Scientist: The site pairs an acidic loop with a largely hydrophobic helix, so a binder has to satisfy charged and polar groups right beside a greasy surface. The target is a DNA primase/nucleoside triphosphatase C-terminal domain-containing protein from Micrococcaceae, and the binder is a nanobody.

The target sequence is: MEHEQIESFLNEAVSADPGADEGLSRDELFGLYTSWCFLNQRKPVADSVLWAKLRERQINPDHNTLAMIGPAAADYILASAPAIT

The starting nanobody is: EVQLLESGGGLVQPGGSLRLSCAASGFTVDKKQMSWVRQAPGKGPEWVSGIMSRSGTTYYADSVKGRFTISRDNSKNTLYLQMNSLRAEDTAVYYCARPGGSSSGGGGAYRGQGTLVTVSS

Computed backbone of the complex, before any changes:
């Protein structure tokens, strides 16, 4: 159940961006994950579980080339980003 | 500092076209994944389109695929959204965005103040 939840999150909200100078930070990944959980009416698991799942996929939560996509990215961006102008 | 300034919104009839612009400063648009998100009045946010940093690979939500085109002009440091065959359901405030980075200790993504697109008869 927790593994299926995180698998769905990764498939729906995250994509690879090869060649990027930097990817997503831990804060961005967890924030995006909590937005995905909110949109899917799921309770988020502890962040340590998320990091363990990423490492199983050879993804370093501190050094990656991931990008955010999909409805969770939209929720995260509008809920957490300050207005800049 | 990072700044994003959207422009090009306005009132247009169904079937019409608009091109939105997002002028970026404080970073180069080809160094970060860039995206457009929108929020219709009284609705939740919707992800519209994205463009990957180096590869330039583009992605679209099913609701806009075939009608909208994301692009960038690195010489002007500007992101674009070409919107064709506009429909009433495309009415929203449109924001350009990028993921956060190692900036001044702030987490989260960056976005501008948005530009309103109204599609109405």
């Amino acid at each position: 159940m927790e593994h299926e939840q995180i698998e769905s999150f990764l498939n729906e909200a995250v994509s690879a961006d090869p060649g990027a100078d930097e990817g997503l930070s831990r804060d961005e990944l967890f924030g995006l994950y909590t937005s995905w959980c909110f949109l899917n009416q799921r309770k988020p698991v502890a962040d340590s579980v998320l990091w363990a799942k990423l490492r199983e996929r050879q993804i370093n939560p501190d050094h990656n080339t991931l990008a955010m996509i999909g409805p969770a990215a939209a929720d995260y961006i509008l809920a957490s980003a300050p207005a800049i102008t | 500092e990072v700044q994003l300034l959207e422009s090009g919104g306005g009132l247009v009839q169904p079937g019409g076209s608009l091109r939105l612009s997002c002028a970026a400063s404080g970073f180069t648009v080809d160094k970060k994944q860039m995206s457009w998100v929108r929020q219709a009045p009284g609705k939740g946010p919707e992800w519209v389109s994205g463009i990957m940093s180096r590869s330039g690979t583009t992605y679209y939500a099913d609701s806009v695929k075939g009608r909208f085109t994301i692009s960038r002009d690195n010489s002007k440091n500007t992101l674009y959204l070409q919107m064709n065959s506009l429909r009433a359901e495309d009415t929203a405030v449109y924001y350009c965005a990028r993921p956060g980075g190692s900036s001044s200790g702030g987490g989260g993504a960056y976005r501008g103040q948005g530009t309103l697109v109204t599609v109405s008869s």

How do they meet?

Colleague: Every structure and binding effect here comes from a prediction, not a measurement. Numbering runs sequentially along each chain, without an antibody scheme. The nanobody's framework residues Val37, Pro45, Tyr95 and Arg111 cover the target helix around Ala74, Ile77 and Leu78. Its CDR1 and CDR2 loops face the target's Asp17, Asp21 and Glu22, while CDR3 reaches target Glu28, the helix and the tail.

Scientist: What does Gly108 to Leu do in CDR3?

Colleague: Gly108 only grazes target Glu28 and Tyr76. The mutant is predicted to bind about as well as the start, which remains the current lead. Leucine just brushes target Ser80, so it probably buries too little surface to matter.

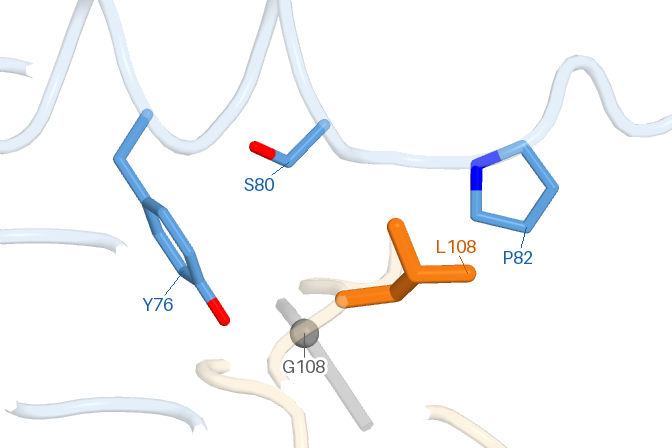
Gly108 to Leu, with the old side chain gray, the new one orange, and target Tyr76, Ser80 and Pro82 blue. Throughout, dashed lines are the polar contacts of just the one model drawn; some don't hold up in repeat predictions, and the text doesn't count them.

Scientist: And Gln33 to Ile, in CDR1?

Colleague: Gln33 rests on target Ala67 and hydrogen-bonds to the Met68 backbone. The mutation is predicted to diminish binding. No reliable pose emerges, but a shorter, branched side chain may lack the reach this position needs.

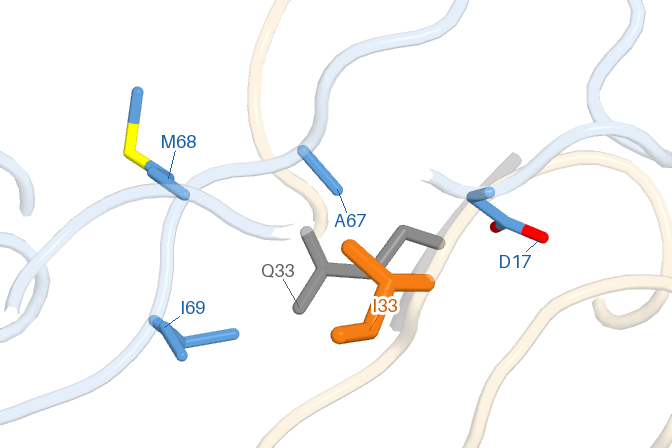
Gln33 to Ile, with target Asp17, Ala67, Met68 and Ile69.

Scientist: What about Ser35 to Ala in CDR1, with Ala97 to Lys and Gly100 to Ile in CDR3?

Colleague: Ala97 sits against target Ile77, which Ser35 skims, and the Gly100 backbone hydrogen-bonds to target Glu28. This mutant is expected to be a far weaker binder, and its placement is uncertain. A long, charged lysine may fit badly against the hydrophobic helix, though any of the three mutations could contribute.

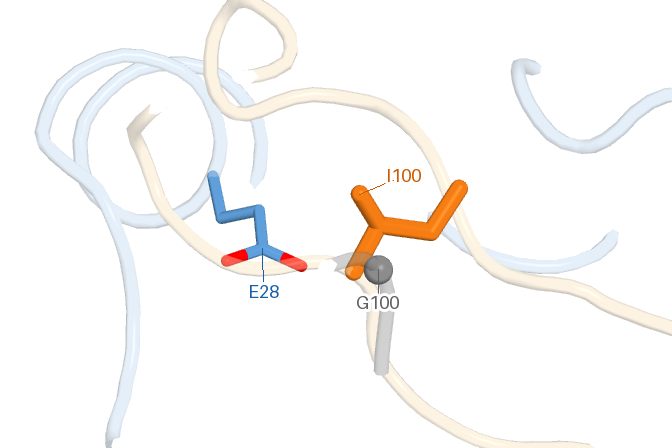
Gly100 to Ile laid onto the earlier pose, with target Glu28.

Scientist: Suppose we change Lys31 to Ser in CDR1 and Met52 to Asn in CDR2?

Colleague: Lys31 forms a salt bridge with target Asp21, and Met52 lies against target Asp17 and Ala67. Predicted binding is essentially unchanged. Ser31 hardly reaches target Glu22. The binder's Asn52 and Ser55 gain hydrogen bonds to target Asp17 while its Ser53 loses them, so the exchanges may cancel.

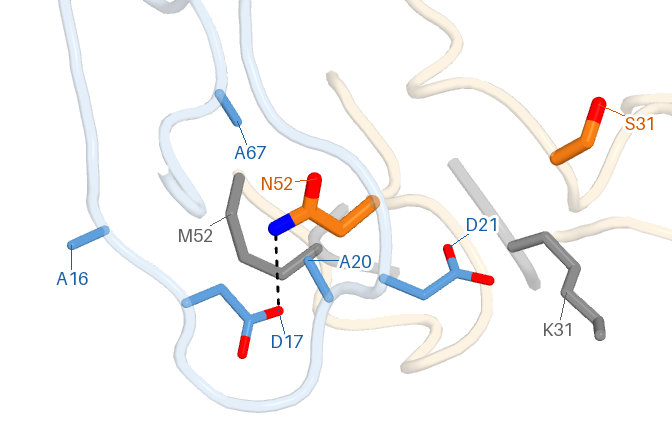
Met52 to Asn and Lys31 to Ser, with target Asp17, Asp21 and Ala67.

Scientist: And Lys31 to Ser with Gln33 to Ala and Met52 to Ile?

Colleague: Between them, the original residues contact target Asp21, Asp17, Ala67 and Met68. The mutant is predicted to bind worse, with no dependable pose to inspect. Shortening binder residue 33 is a plausible cause, but it isn't isolated here.

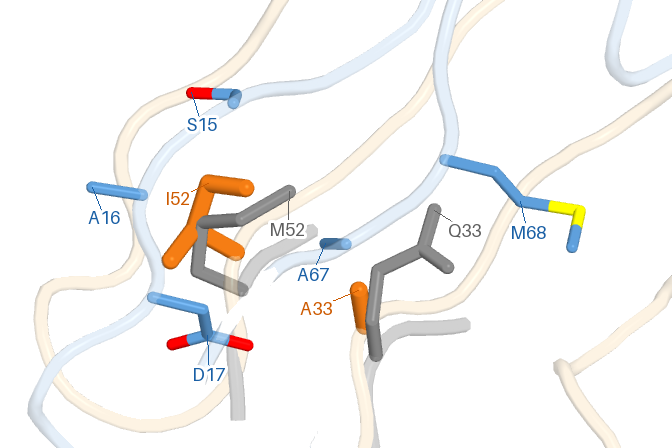
Met52 to Ile and Gln33 to Ala, with target Asp17, Ala67 and Met68.

Scientist: How about Lys31 to Ser with Met52 to Leu?

Colleague: Again, the old residues supply the salt bridge to target Asp21 and the packing on Asp17 and Ala67. This is expected to be a comparable binder, so the start is still the current lead. Leu52 stays against target Asp17 and Ser31 has no lasting contact, which suggests the salt bridge is dispensable.

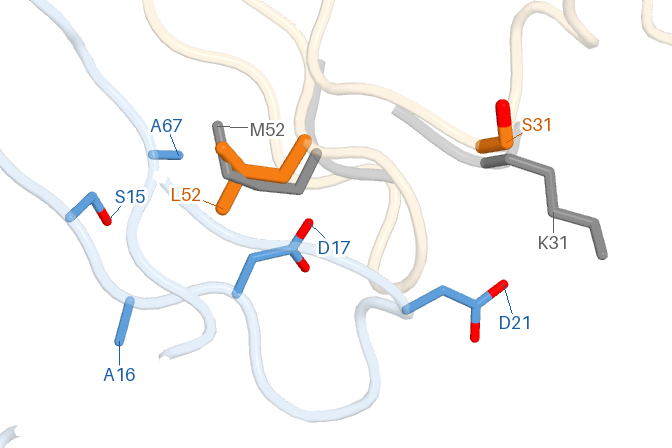
Met52 to Leu and Lys31 to Ser, with target Asp17, Asp21 and Ala67.

Scientist: What happens with Tyr110 to Met in CDR3?

Colleague: Tyr110 leans on Ile84 in the target's tail. The mutation is predicted to boost binding, and this mutant becomes the current lead. Methionine keeps that contact, while binder Pro99 settles against target Met68 and Ile77 and binder Gly100 loses its bond to Glu28. A flexible side chain may let the loop seat better.

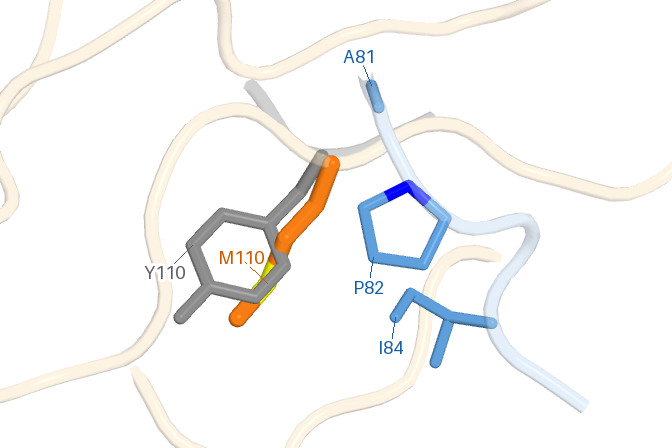
Tyr110 to Met, with target Ala81, Pro82 and Ile84.

Scientist: Keeping Met110, what about Ser102 to His and Ser103 to His in CDR3?

Colleague: Both serines lightly touch target Glu22, and Ser102 also skims Ser25 and Glu28. The mutant is predicted to bind much like the current lead and isn't kept. His103 lies against target Glu22 and makes a backbone hydrogen bond to it, while His102 stays peripheral. Those contacts may merely replace ones with water.

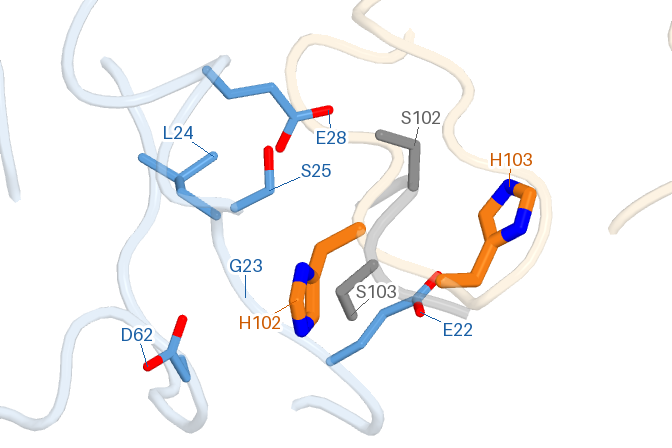
Ser102 to His and Ser103 to His, with target Glu22, Gly23, Ser25 and Glu28.

Scientist: And Lys31 to Ser, Ser102 to Tyr and Ser104 to Asp?

Colleague: Lys31 pairs with target Asp21, and both CDR3 serines graze target Glu22. Predicted binding stays about level, so the current lead stands. Ser31 has no stable partner. Tyr102 packs against target Glu22, but Asp104 puts a negative charge near that same carboxylate, possibly offsetting any gain.

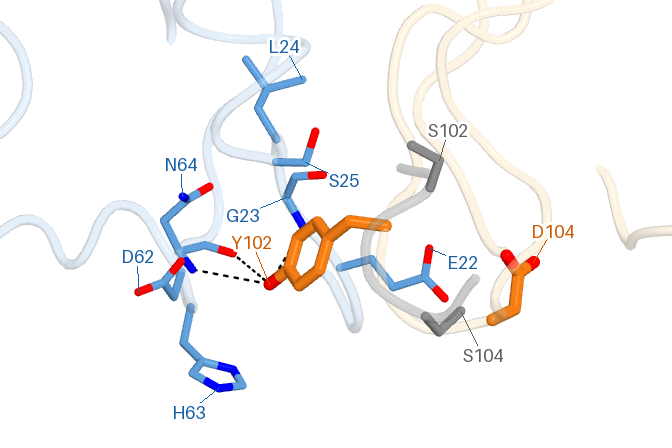
Ser102 to Tyr and Ser104 to Asp, with target Glu22, Gly23 and Ser25.

Scientist: What of Ala97 to Arg, Gly101 to Tyr and Ser102 to His, all in CDR3?

Colleague: In the current lead, Ala97 meets target Ile77, the Gly101 backbone bonds to target Glu28, and Ser102 makes only glancing contacts. The mutant is predicted to bind far more weakly and has no trustworthy pose. Bulk and charge at binder position 97 are again suspects, although Tyr101 could also be responsible.

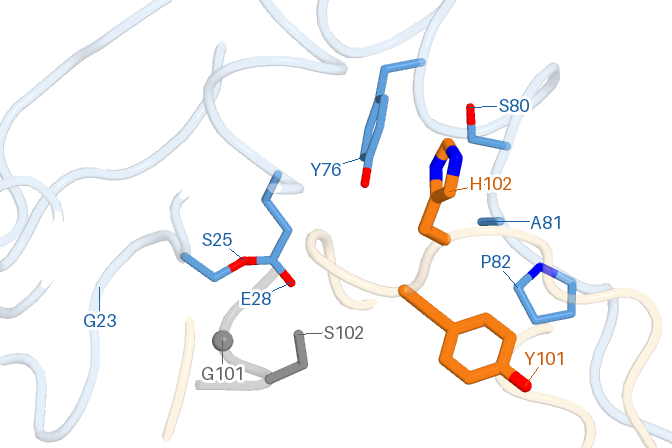
Gly101 to Tyr and Ser102 to His laid onto the earlier pose, with target Gly23, Ser25, Glu28 and Tyr76.

Scientist: What about Met52 to Asn with Gly101 to Lys?

Colleague: Met52 covers target Asp17 and Ala67, and Gly101 has that backbone bond to Glu28. This mutant is expected to be a far stronger binder and becomes the current lead. Asn52 stays against target Asp17 and hydrogen-bonds to the Ala16 backbone. Lys101 keeps the Glu28 bond and lies along target Glu22. CDR1 gains hydrogen bonds to the acidic loop, though binder Gln33 loses its bond to target Met68, and binder Arg54 its salt bridge to Asp21.

Positive charge plausibly suits this acidic patch, and Asn52 makes no evident difference when paired with Ser31. Still, neither mutation appears alone.

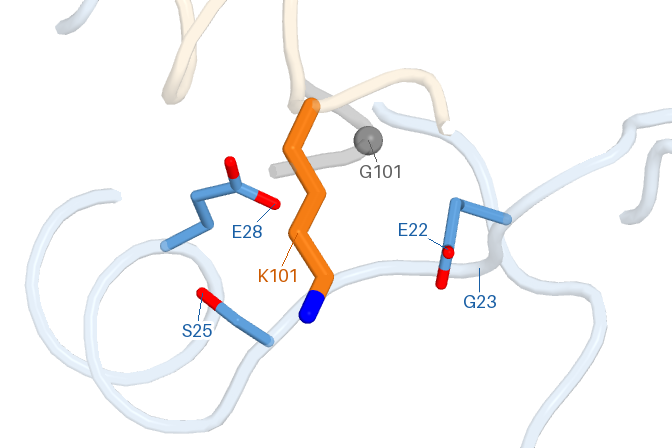
Gly101 to Lys, with target Glu22, Gly23, Ser25 and Glu28.

Scientist: With Asn52 and Lys101 carried forward, what does Ser102 to Thr do?

Colleague: Ser102 now hydrogen-bonds to target Asp21. The mutation is predicted to diminish binding greatly. Thr102 finds no steady partner, the pose shifts, and binder Lys31 and Lys32 lose hydrogen bonds to the acidic loop, although others form elsewhere. The added methyl may disturb the loop arrangement of this particular lead.

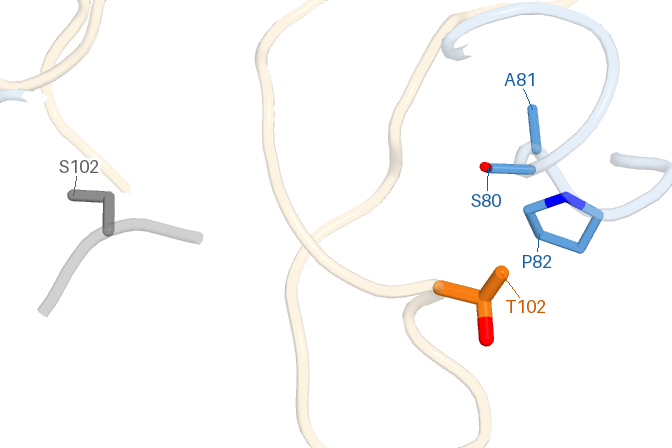
Ser102 to Thr, with the old binder laid onto the new pose and target Ser80, Ala81 and Pro82.

Scientist: And Gln33 to Tyr, Pro99 to Asn and Ser102 to Thr together?

Colleague: Gln33 touches target Ala67 and makes a backbone bond to Asp17. Pro99, in CDR3, rests on target Met68 and Ile77, and Ser102 bonds to target Asp21. The mutant is predicted to bind more tightly, so all three mutations enter the current lead.

Tyr33 keeps the backbone bond and spreads across target Asp17, Ala67 and Ile69. Asn99 hydrogen-bonds to the backbone of target Leu66 and Met68, and binder Lys32 gains salt bridges to Asp21 and Glu22. Thr102 only brushes target Glu22. Since it is unfavorable alone, the gain probably comes from one or both of its companions.

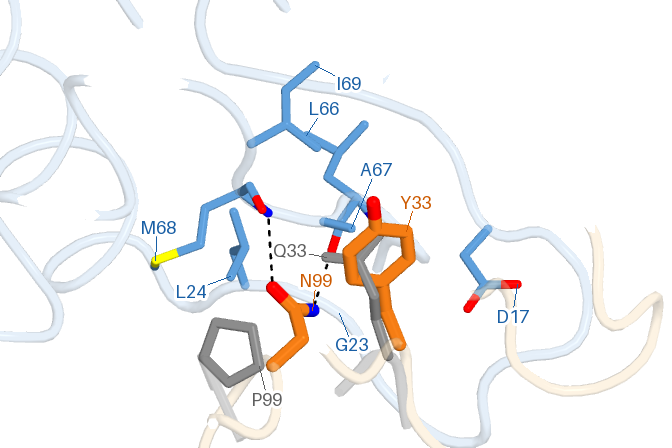
Gln33 to Tyr and Pro99 to Asn, with target Asp17, Leu66, Ala67, Met68 and Ile69.

Scientist: What follows from Asn99 to Gly?

Colleague: Besides bonding to the target strand's backbone, Asn99 packs against its Ala67. The mutant is predicted to bind far worse. Gly99 makes no lasting contact, and binder Tyr33 and Lys101 lose their backbone bonds to target Asp17 and Glu28. The asparagine amide, which can both donate and accept hydrogen bonds, seems to anchor this region.

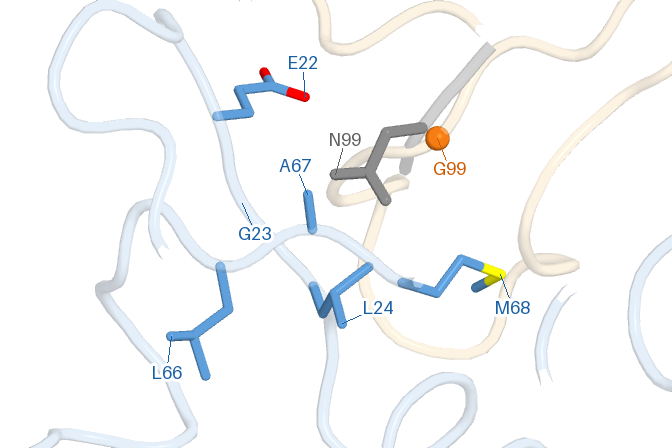
Asn99 to Gly, with target Leu66, Ala67 and Met68.

Scientist: And Asn99 to Pro, restoring the starting residue?

Colleague: That replaces the same amide bonded to target Leu66 and Met68. The result is expected to be a much weaker binder. Proline scarcely reaches target Glu28 and Met68, and the pose shifts. Its ring cannot make those hydrogen bonds, and new contacts with the target's tail apparently don't compensate.

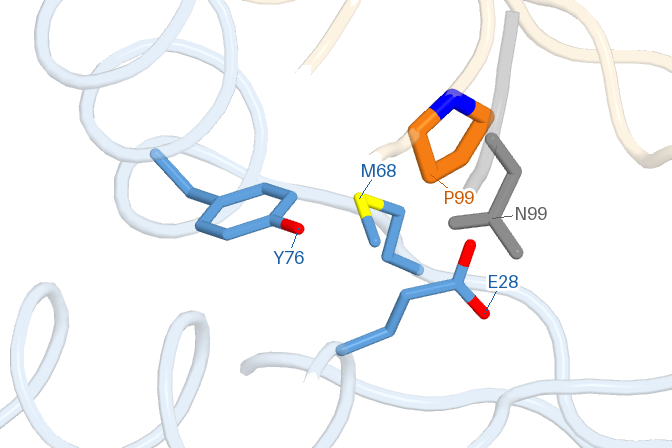
Asn99 to Pro, with the old binder laid onto the new pose and target Glu28, Met68 and Tyr76.

Scientist: What if Asn99 to Pro comes with Lys101 to Gly?

Colleague: Asn99 holds the target strand, and the Lys101 backbone bonds to target Glu28. The pair is predicted to diminish binding sharply. Pro99 nestles against target Met68 and Ile77, and Gly101 bonds backbone to backbone with target Gly23. Nonpolar packing seems a poor substitute for the amide, though losing the lysine may matter too.

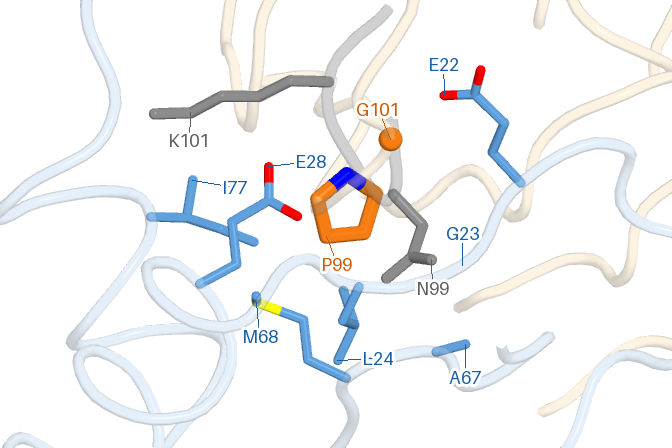
Asn99 to Pro and Lys101 to Gly, with target Gly23, Glu28, Met68 and Ile77.

Scientist: How about Tyr33 to Thr with Asn99 to Phe?

Colleague: Tyr33 spans target Asp17, Ala67 and Ile69, and Asn99 bonds to the backbone on either side of Ala67. This mutant is predicted to bind much more weakly. Thr33 hydrogen-bonds to target Asp17 and touches Ala67 but misses Ile69, while Phe99 lies on target Met68 and Ile77. Binder Lys32 also loses its salt bridge to Glu22. The missing amide and the smaller residue 33 may both contribute.

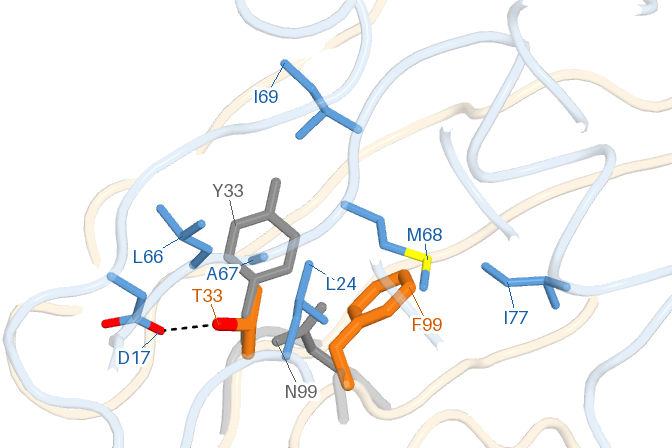
Asn99 to Phe and Tyr33 to Thr, with target Asp17, Leu66, Ala67, Met68, Ile69 and Ile77.

Scientist: Which design comes out best overall?

Colleague: The one carrying Gln33 to Tyr, Met52 to Asn, Pro99 to Asn, Gly101 to Lys, Ser102 to Thr and Tyr110 to Met. It is predicted to bind far better than the start, with a confidently modelled interface.

Its sequence is: EVQLLESGGGLVQPGGSLRLSCAASGFTVDKKYMSWVRQAPGKGPEWVSGINSRSGTTYYADSVKGRFTISRDNSKNTLYLQMNSLRAEDTAVYYCARNGKTSSGGGGAMRGQGTLVTVSS

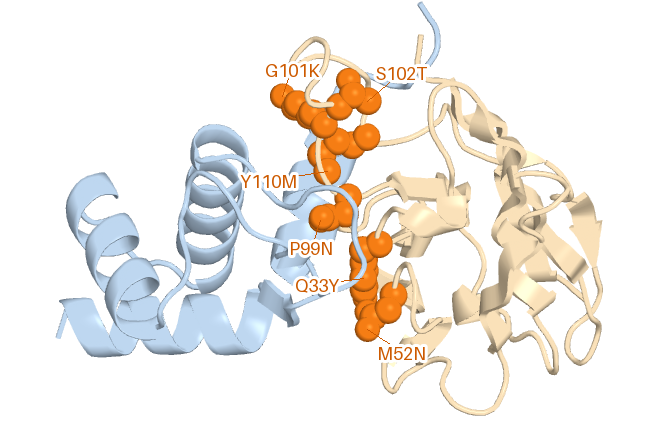
The final complex, with the target pale blue, the binder pale orange, and side chains that differ from the start as orange spheres.

Scientist: So what does this target want from a binder?

Colleague: Most clearly, the predictions favor asparagine at binder position 99, hydrogen-bonded to the backbone of target Leu66 and Met68. They also favor a broad tyrosine at 33, a polar asparagine at 52 and a lysine at 101, though each arrives with other mutations. Binder Lys32 and Ser53 meet the acidic loop with charge and hydrogen bonds. The target helix takes nonpolar contacts from binder Val37, Pro45, Tyr95 and a small Ala97, while the flexible Met110 ends up against target Met68 and Tyr76.

The predictions disfavor glycine or proline in place of Asn99, and isoleucine at 33. They also go against combinations that put phenylalanine at 99, a small residue at 33 or a long, positive side chain at 97. Extra bulk at peripheral binder positions such as 103 and 108 brings no predicted gain, and threonine at 102 is best avoided unless Tyr33 and Asn99 accompany it.